Q: The target is a phage protein from Desulfobacteraceae: MTTSLQLIEQIRTALANDTAVTAWCVEHFGKPHTVFIDVDERHPPDPSTDYPAIVVTGLSQVRGDSHRDLAWELEIGVGVVNEEIVESGNTKTMTGFCQAETLRELAENAIYRAGIGSVTTRAESGSASFFPLFISGSVIPITQLKSTRRAMPV

The starting nanobody, numbered sequentially along its chain, is: QVQLVESGGGSVQAGGSLRLSCAASGKTDSVIAYGWFRQAPGKEREGVAALFVYSGKTYYADSVKGRFTVSLDNAKNTVYLQMNSLKPEDTALYYCAALVLNSEGRSFDRFIAYWGQGTQVTVSA

Backbone model:
Amino acid sequence: MTTSLQLIEQIRTALANDTAVTAWCVEHFGKPHTVFIDVDERHPPDPSTDYPAIVVTGLSQVRGDSHRDLAWELEIGVGVVNEEIVESGNTKTMTGFCQAETLRELAENAIYRAGIGSVTTRAESGSASFFPLFISGSVIPITQLKSTRRAMPV
Amino acid sequence: QVQLVESGGGSVQAGGSLRLSCAASGKTDSVIAYGWFRQAPGKEREGVAALFVYSGKTYYADSVKGRFTVSLDNAKNTVYLQMNSLKPEDTALYYCAALVLNSEGRSFDRFIAYWGQGTQVTVSA
Repeated sequence: MTTSLQLIEQIRTALANDTAVTAWCVEHFGKPHTVFIDVDERHPPDPSTDYPAIVVTGLSQVRGDSHRDLAWELEIGVGVVNEEIVESGNTKTMTGFCQAETLRELAENAIYRAGIGSVTTRAESGSASFFPLFISGSVIPITQLKSTRRAMPV
Repeated sequence: QVQLVESGGGSVQAGGSLRLSCAASGKTDSVIAYGWFRQAPGKEREGVAALFVYSGKTYYADSVKGRFTVSLDNAKNTVYLQMNSLKPEDTALYYCAALVLNSEGRSFDRFIAYWGQGTQVTVSA
């Protein structure tokens, strides 16, 4: 049986320690990502030190129809800061938009690789931008089958 | 619940200067960044300059670096864009924007942008 706090810690660890996320961030930003367990409106991530960022913004338990399953809804956000616009032919690309989308996928995959829940459920995603900040985020359904180990000792 | 009112637009010859102002009101203590954006007719809106309130860091599009400066008078809740060495390509409707981190809402809905009505800048050759 996993409490929400235990699940938050598993999620934090998965995001913080995933080698694919770290390697990509070092390659593209020269530093690893920063993981936040939510953010304070009065102390937002610092654009000079805290990006690329991955933020756990919520974890909700969703009632299933069986006590065999624990259903959760994980909310994460990612952010990058990038001023770059690349022009190629008739295309203008905000590099930060592409990086935020990539970081979102990497963060999703870090959660999936951690084995915290089913990998067959669809994530919902969305994005926002406010030059030079690019945000992407996911709402990830997590279903954990309760342990098949019987029972409590008496 | 931030209101933004831009002023200072107008017409100027190439090489000239203008200073835009953006007066912010409402729940301005929730603003984490101010930005200036512009939109030329038939084109997408593009970011020009941004200022992050907490760190004081500023960012600029390459097309305006060295010519434009964004600043904030925190006591007056007024954001400025100083535009020097203006070019005809800078002709656009300029918008002030404020980014608010909303503690309520889901991940990507946590970032809300408020926009002004815009002020026209026209640069003649």

A: All structures here, and all verdicts on whether binding rises, falls or holds, are computed rather than measured.

Q: What does Asp29Leu + Leu99His + Phe108Leu do in the first round?

A: It is predicted to diminish binding greatly. In CDR3, Leu108 gives up the target's Ser125 for other nearby residues, while His99 puts a polar ring against the target's hydrophobic Phe130. Leu29 hardly reaches the target. No edit can be blamed alone, and the start remains the running best.

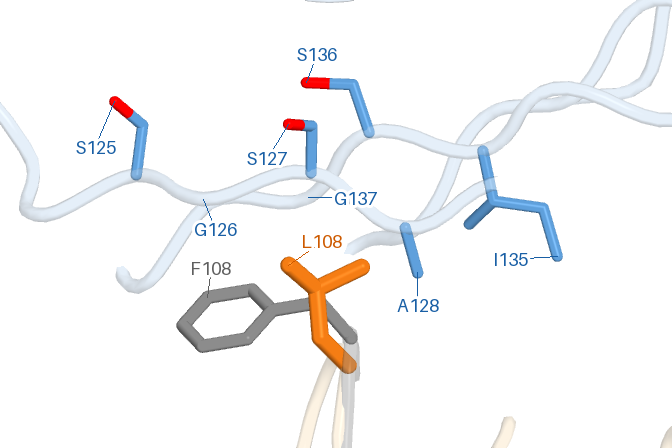
Phe108Leu is shown near target Ser125, Gly126 and Ile135, with the old side chain gray, the new one orange and target residues blue. In every panel, a dashed line is a polar contact in that particular model; the text counts only contacts that most of the models share.

Q: And Phe108Trp?

A: This edit is predicted to boost binding, and it enters the running best. Tryptophan keeps phenylalanine's contacts with the target's Ser125, Gly126 and Gly137, and adds Glu124, Ser127 and Ser138. These strands are rich in small residues, which probably leave room for a broad ring to lie against them.

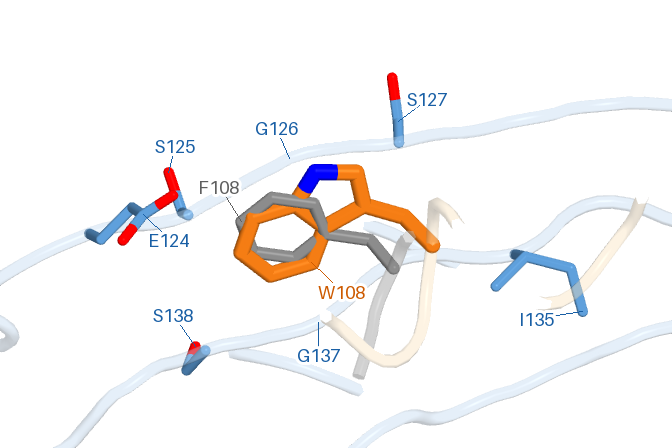
Phe108Trp is shown with target Glu124, Gly126, Ser127 and Ser138.

Q: What about Gly35Tyr + Leu101Asn + Phe111Trp?

A: Together they are predicted to diminish binding sharply, so they are dropped. Tyr35 in CDR1 hydrogen-bonds to the backbone of target Phe130, but binder Phe37 and Ala50 lose their hold on the Phe130–Phe131 patch, which suggests crowding. Asn101 also loses target Pro44, although Trp111 gains Phe130.

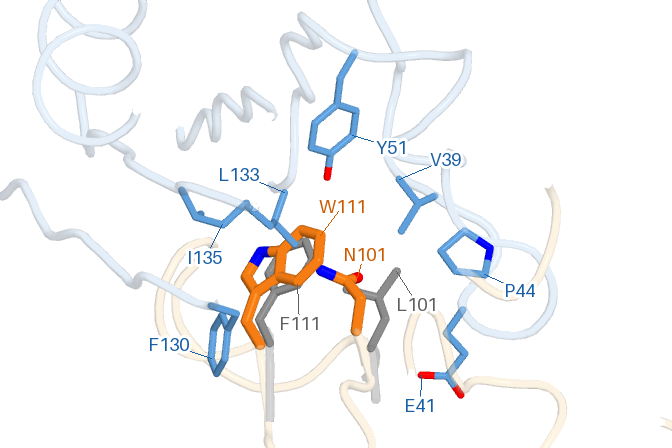
Phe111Trp + Leu101Asn is shown with target Pro44, Phe130, Leu133 and Ile135.

Q: How does Phe52Leu + Ala97Gly + Leu101Asn fare?

A: It is predicted to diminish binding greatly and is discarded. The original residues supply nonpolar contacts: Phe52 to the target's Pro47 and Pro132, Ala97 to its Phe130, and Leu101 to its Pro44. The variant cannot be placed reliably on the target, so its contacts are unknown.

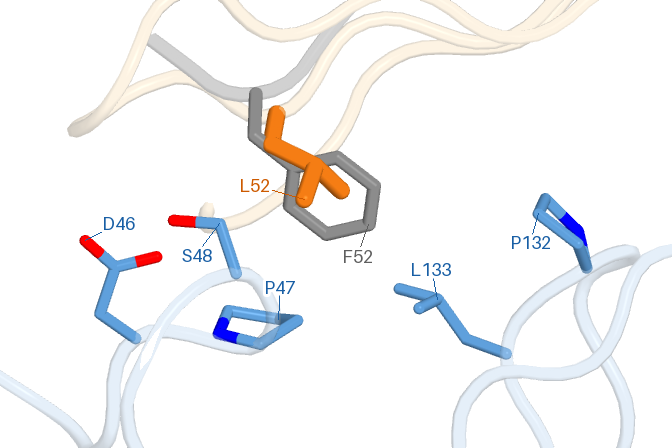
Phe52Leu is shown with target Pro47 and Pro132.

Q: And Phe52Asn + Tyr54Arg + Leu99Val?

A: This set is also predicted to diminish binding severely, and the running best stands. Again there is no trustworthy complex to inspect. Both rounds remove the CDR2 ring that meets target Pro47 and Pro132, which casts suspicion on that loss without isolating it.

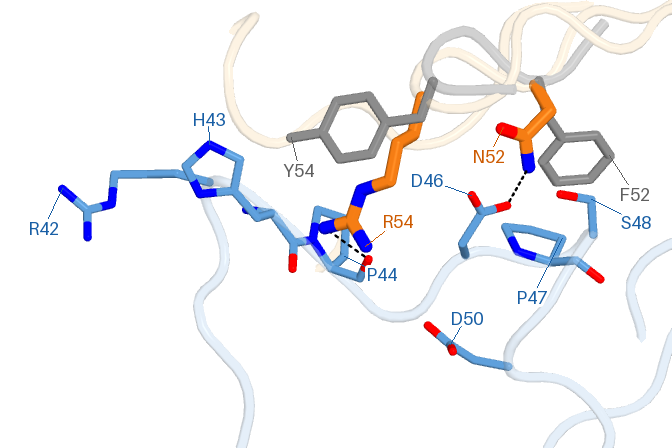
Tyr54Arg + Phe52Asn is shown with target Pro44, Asp46 and Pro47.

Q: What comes of Ser55Asp + Ser107Gly + Arg110Lys?

A: The combination is predicted to diminish binding and is set aside. Asp55 keeps a hydrogen bond to target Ser48 but sits near target Asp46, where like charges may repel. Lys110 preserves the salt bridge to target Asp38, yet the hydrogen bonds from Arg110 and Ser107 to the target backbone at Thr57 and Ile76 disappear.

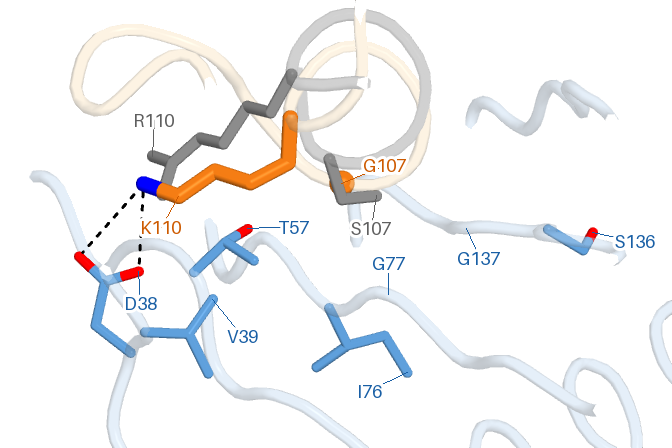
Ser107Gly + Arg110Lys is shown with target Asp38, Thr57 and Ile76.

Q: What about Gly35His + Arg106Pro + Ser107Thr?

A: These edits are predicted to diminish binding, and none is kept. Proline cannot replace Arg106's salt bridges to the target's Glu73, Glu75 and Glu124, a likely cost. His35 and Thr107 make new hydrogen bonds, but binder Phe37 and Ala50 come away from target Phe131.

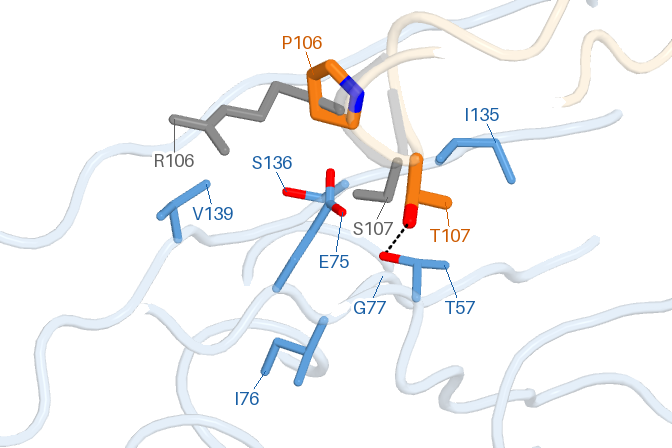
Ser107Thr + Arg106Pro is shown with target Thr57, Glu75 and Val139.

Q: And Trp108His alone?

A: Histidine is predicted to diminish binding, so tryptophan stays. The smaller, more polar ring reaches only the target's Gly126 and Ser127, and binder Phe111 loses target Leu133. That supports the idea that broad coverage of these strands matters.

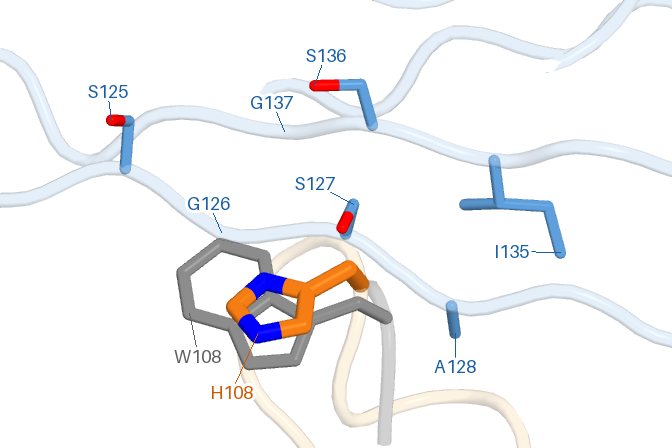
Trp108His is shown with target Gly126, Ser127 and Gly137.

Q: What does Tyr34Met do?

A: It is predicted to leave binding about the same and is not adopted. Either side chain at this CDR1 position merely grazes target Phe130, so little seems to be at stake.

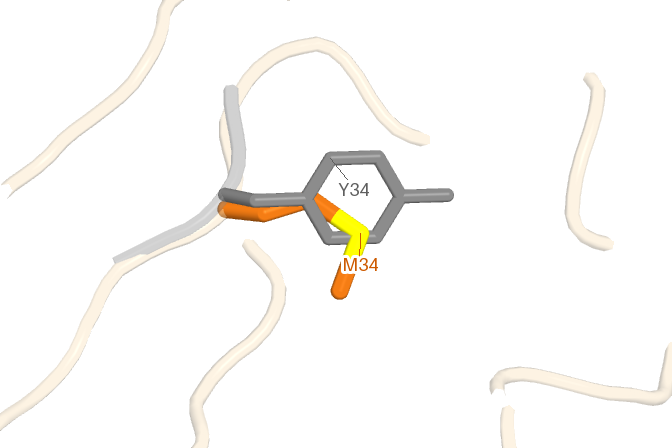
Tyr34Met is shown with no target residue close enough to draw.

Q: How about Ala50Gly + Leu101Ile + Trp108Leu?

A: That set is predicted to diminish binding and is left behind. Ile101 touches more of the target loop around Glu41, but Gly50 largely lets go of target Phe131. Leu108 loses target Glu124, Ser125 and Ser138, and binder Arg106 loses its bridge to Glu124. The losses apparently outweigh the gains.

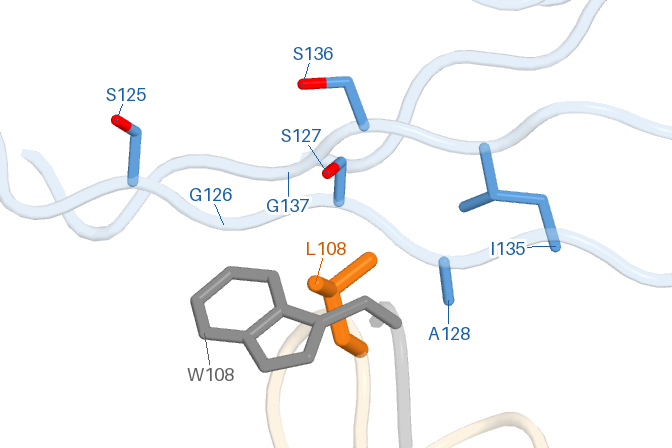
Trp108Leu is shown with target Ser125, Gly126 and Ile135.

Q: And Ile32Tyr + Tyr54Asn + Asn102Ser?

A: They are predicted to boost binding, and all join the running best. Tyr32 in CDR1 still rests on target Pro44 and adds hydrogen bonds to the target's Tyr51 and Pro45 backbone, which isoleucine's side chain cannot make. Asn54 and Ser102 only brush the target. Tyr32 is a plausible contributor, though never tested alone.

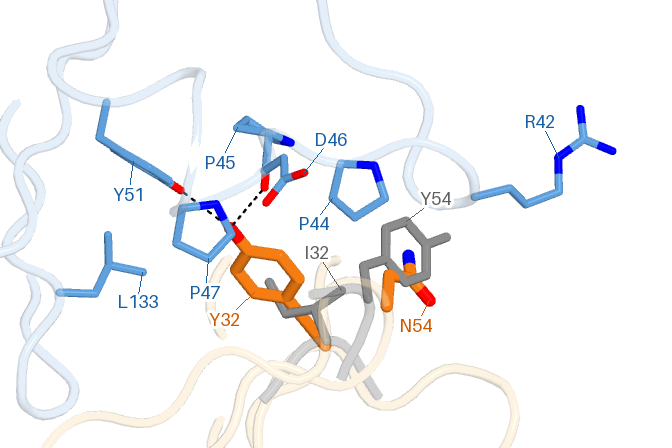
Ile32Tyr + Tyr54Asn is shown with target Pro44, Pro45 and Tyr51.

Q: What happens with Val31Ile + Tyr34Met + Ser107Ala?

A: Binding is predicted to hold roughly steady, and the running best is unchanged. Binder positions 31 and 34 have little or no target contact either way. Ala107 gives up serine's hydrogen bond to the backbone of target Ile76, so that bond appears dispensable.

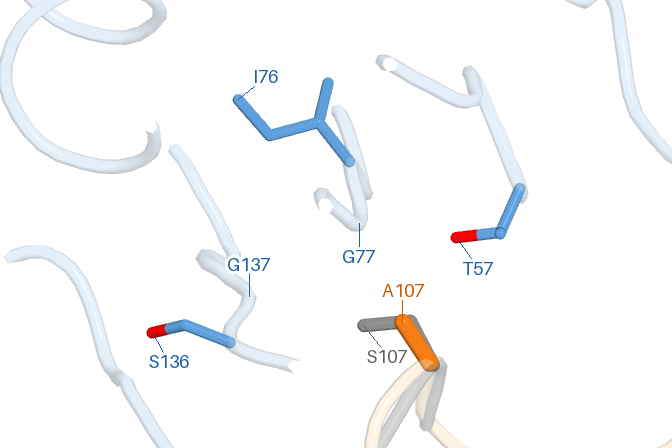
Ser107Ala is shown with target Thr57, Ile76 and Gly77.

Q: What about Ala33Ile + Ser107Ala + Ala113Pro?

A: This combination is predicted to boost binding and becomes the running best. Ile33 settles against the target's Phe130 and Leu133, where alanine scarcely reached, and Pro113 maintains contact with Phe130. Ala107's backbone hydrogen-bonds to target Glu75, and binder Asn54 now bonds to the target backbone at Pro44 and Pro45. Fuller hydrophobic packing and a stiffer CDR3 could both help, but their shares are unresolved.

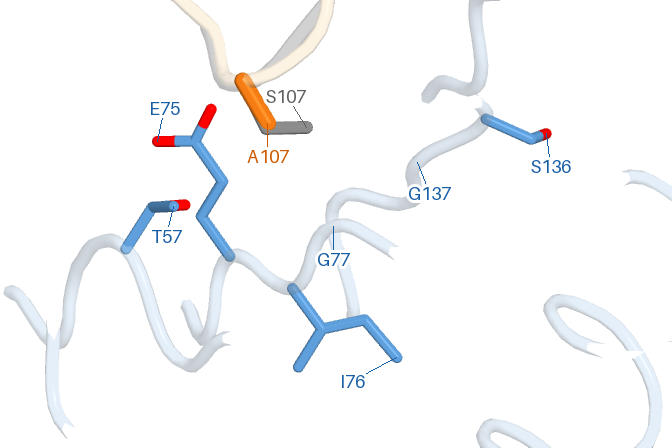
Ser107Ala is shown with target Thr57, Glu75 and Ile76.

Q: And Gly35Val + Tyr59Val + Arg110Thr?

A: They are predicted to diminish binding and are not carried forward. Thr110 loses arginine's salt bridge to target Asp38 and its hold on Thr57. Val59 no longer reaches target Pro47 or Val81. Val35 meets target Phe130, but binder Ile33 loses that contact and Ala50 loses target Phe131.

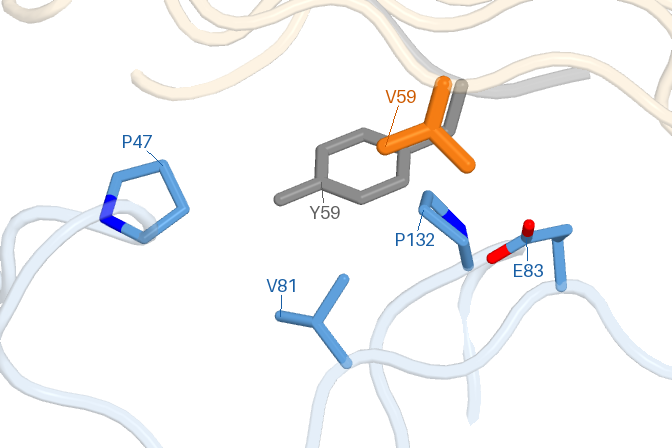
Tyr59Val is shown with target Pro47, Val81, Glu83 and Pro132.

Q: How does Ala107Met do?

A: Little change in binding is predicted, so alanine stays. Methionine adds contact with the target's Gly77 and Ile135, while binder Arg110 stops packing against target Thr57. The backbone hydrogen bond to target Glu75 survives, which may explain the tolerance.

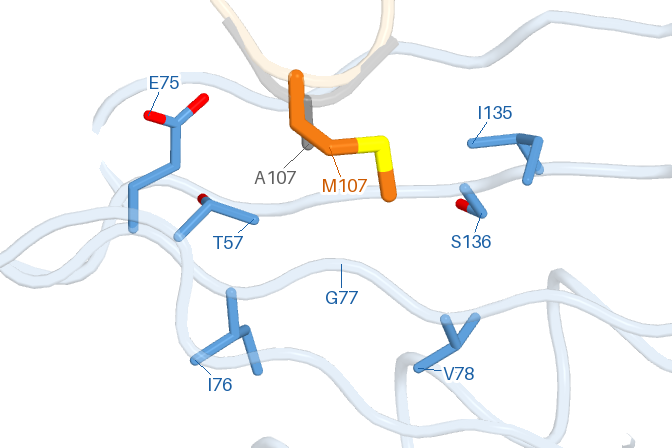
Ala107Met is shown with target Thr57, Glu75, Gly77 and Ile135.

Q: And Phe52His?

A: It is predicted to diminish binding, so phenylalanine is retained. His52 keeps target Pro47 but trades Pro132 for Asp46, and binder Asn54 loses its hydrogen bonds to the target backbone. A nonpolar ring seems better suited to spanning these prolines.

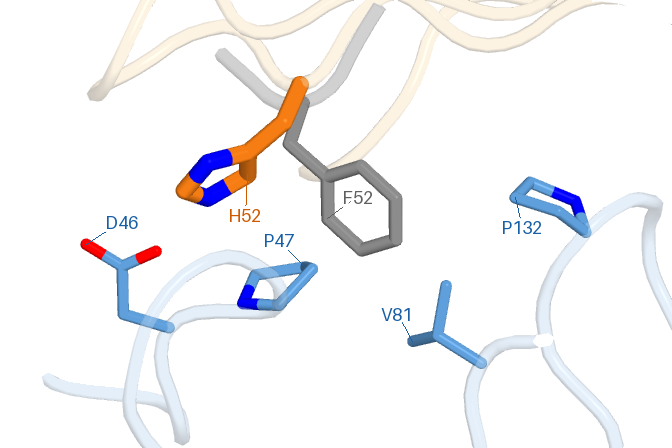
Phe52His is shown with target Asp46, Pro47 and Pro132.

Q: What does Tyr59Arg do?

A: It is predicted to leave binding much as it is, and tyrosine remains. In CDR2, Arg59 forms a salt bridge with target Glu83 and keeps Pro132, but gives up Pro47 and Val81. The charge pairing may offset the lost packing.

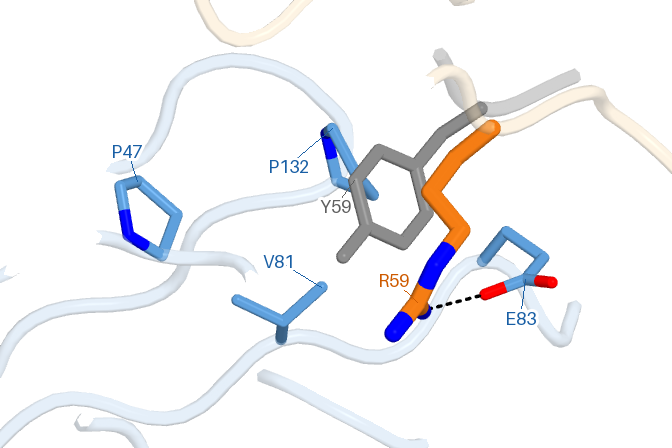
Tyr59Arg is shown with target Pro47, Val81, Glu83 and Pro132.

Q: And Ser55Thr?

A: Predicted binding stays about level, and the edit is not taken up. Thr55 touches target Asp46 as well as Pro47, while binder Tyr60 loses its backbone hydrogen bond to target Glu83, apparently an even exchange.

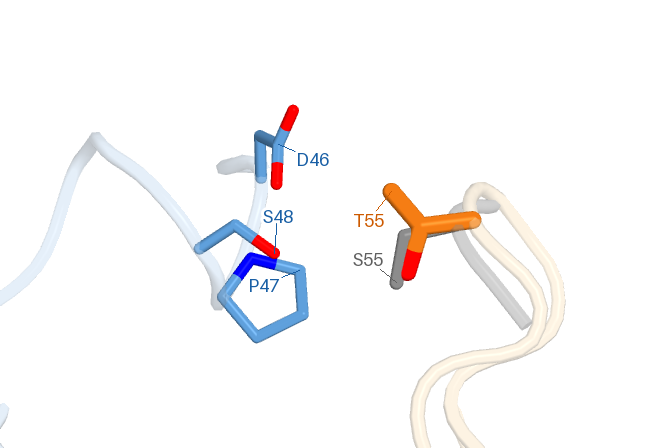
Ser55Thr is shown with target Asp46, Pro47 and Ser48.

Q: Which design is best overall?

A: The one carrying Ile32Tyr + Ala33Ile + Tyr54Asn + Asn102Ser + Ser107Ala + Phe108Trp + Ala113Pro. These edits are predicted to boost binding greatly over the start, with a confidently modelled interface. Its sequence is: QVQLVESGGGSVQAGGSLRLSCAASGKTDSVYIYGWFRQAPGKEREGVAALFVNSGKTYYADSVKGRFTVSLDNAKNTVYLQMNSLKPEDTALYYCAALVLSSEGRAWDRFIPYWGQGTQVTVSA

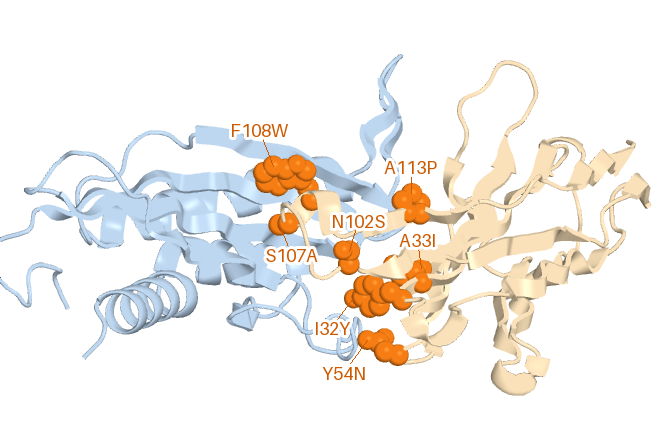
The whole final complex is shown with the target pale blue, the binder pale orange and side chains that differ from the start as orange spheres.

Q: What does this target want from a binder?

A: The predictions favor a broad aromatic at binder position 108, over the target's glycine- and serine-rich strands, and phenylalanine at 52, between target Pro47 and Pro132. Single edits support both.

On the less direct evidence of combined edits and contacts, they favor nonpolar binder residues at 33, 37, 50, 99, 111 and 113 around the target's Phe130, Phe131 and Leu133. They also favor hydrogen bonding from Tyr32 and Asn54 to the target's Pro44–Tyr51 loop, and arginines at 106 and 110 facing its acidic residues. Binder position 107 tolerates serine, alanine or methionine, and 59 accepts tyrosine or arginine.

The changes to avoid are smaller or more polar side chains at 52 and 108 and, more tentatively, removing either arginine, placing a negative charge near target Asp46, or enlarging binder Gly35.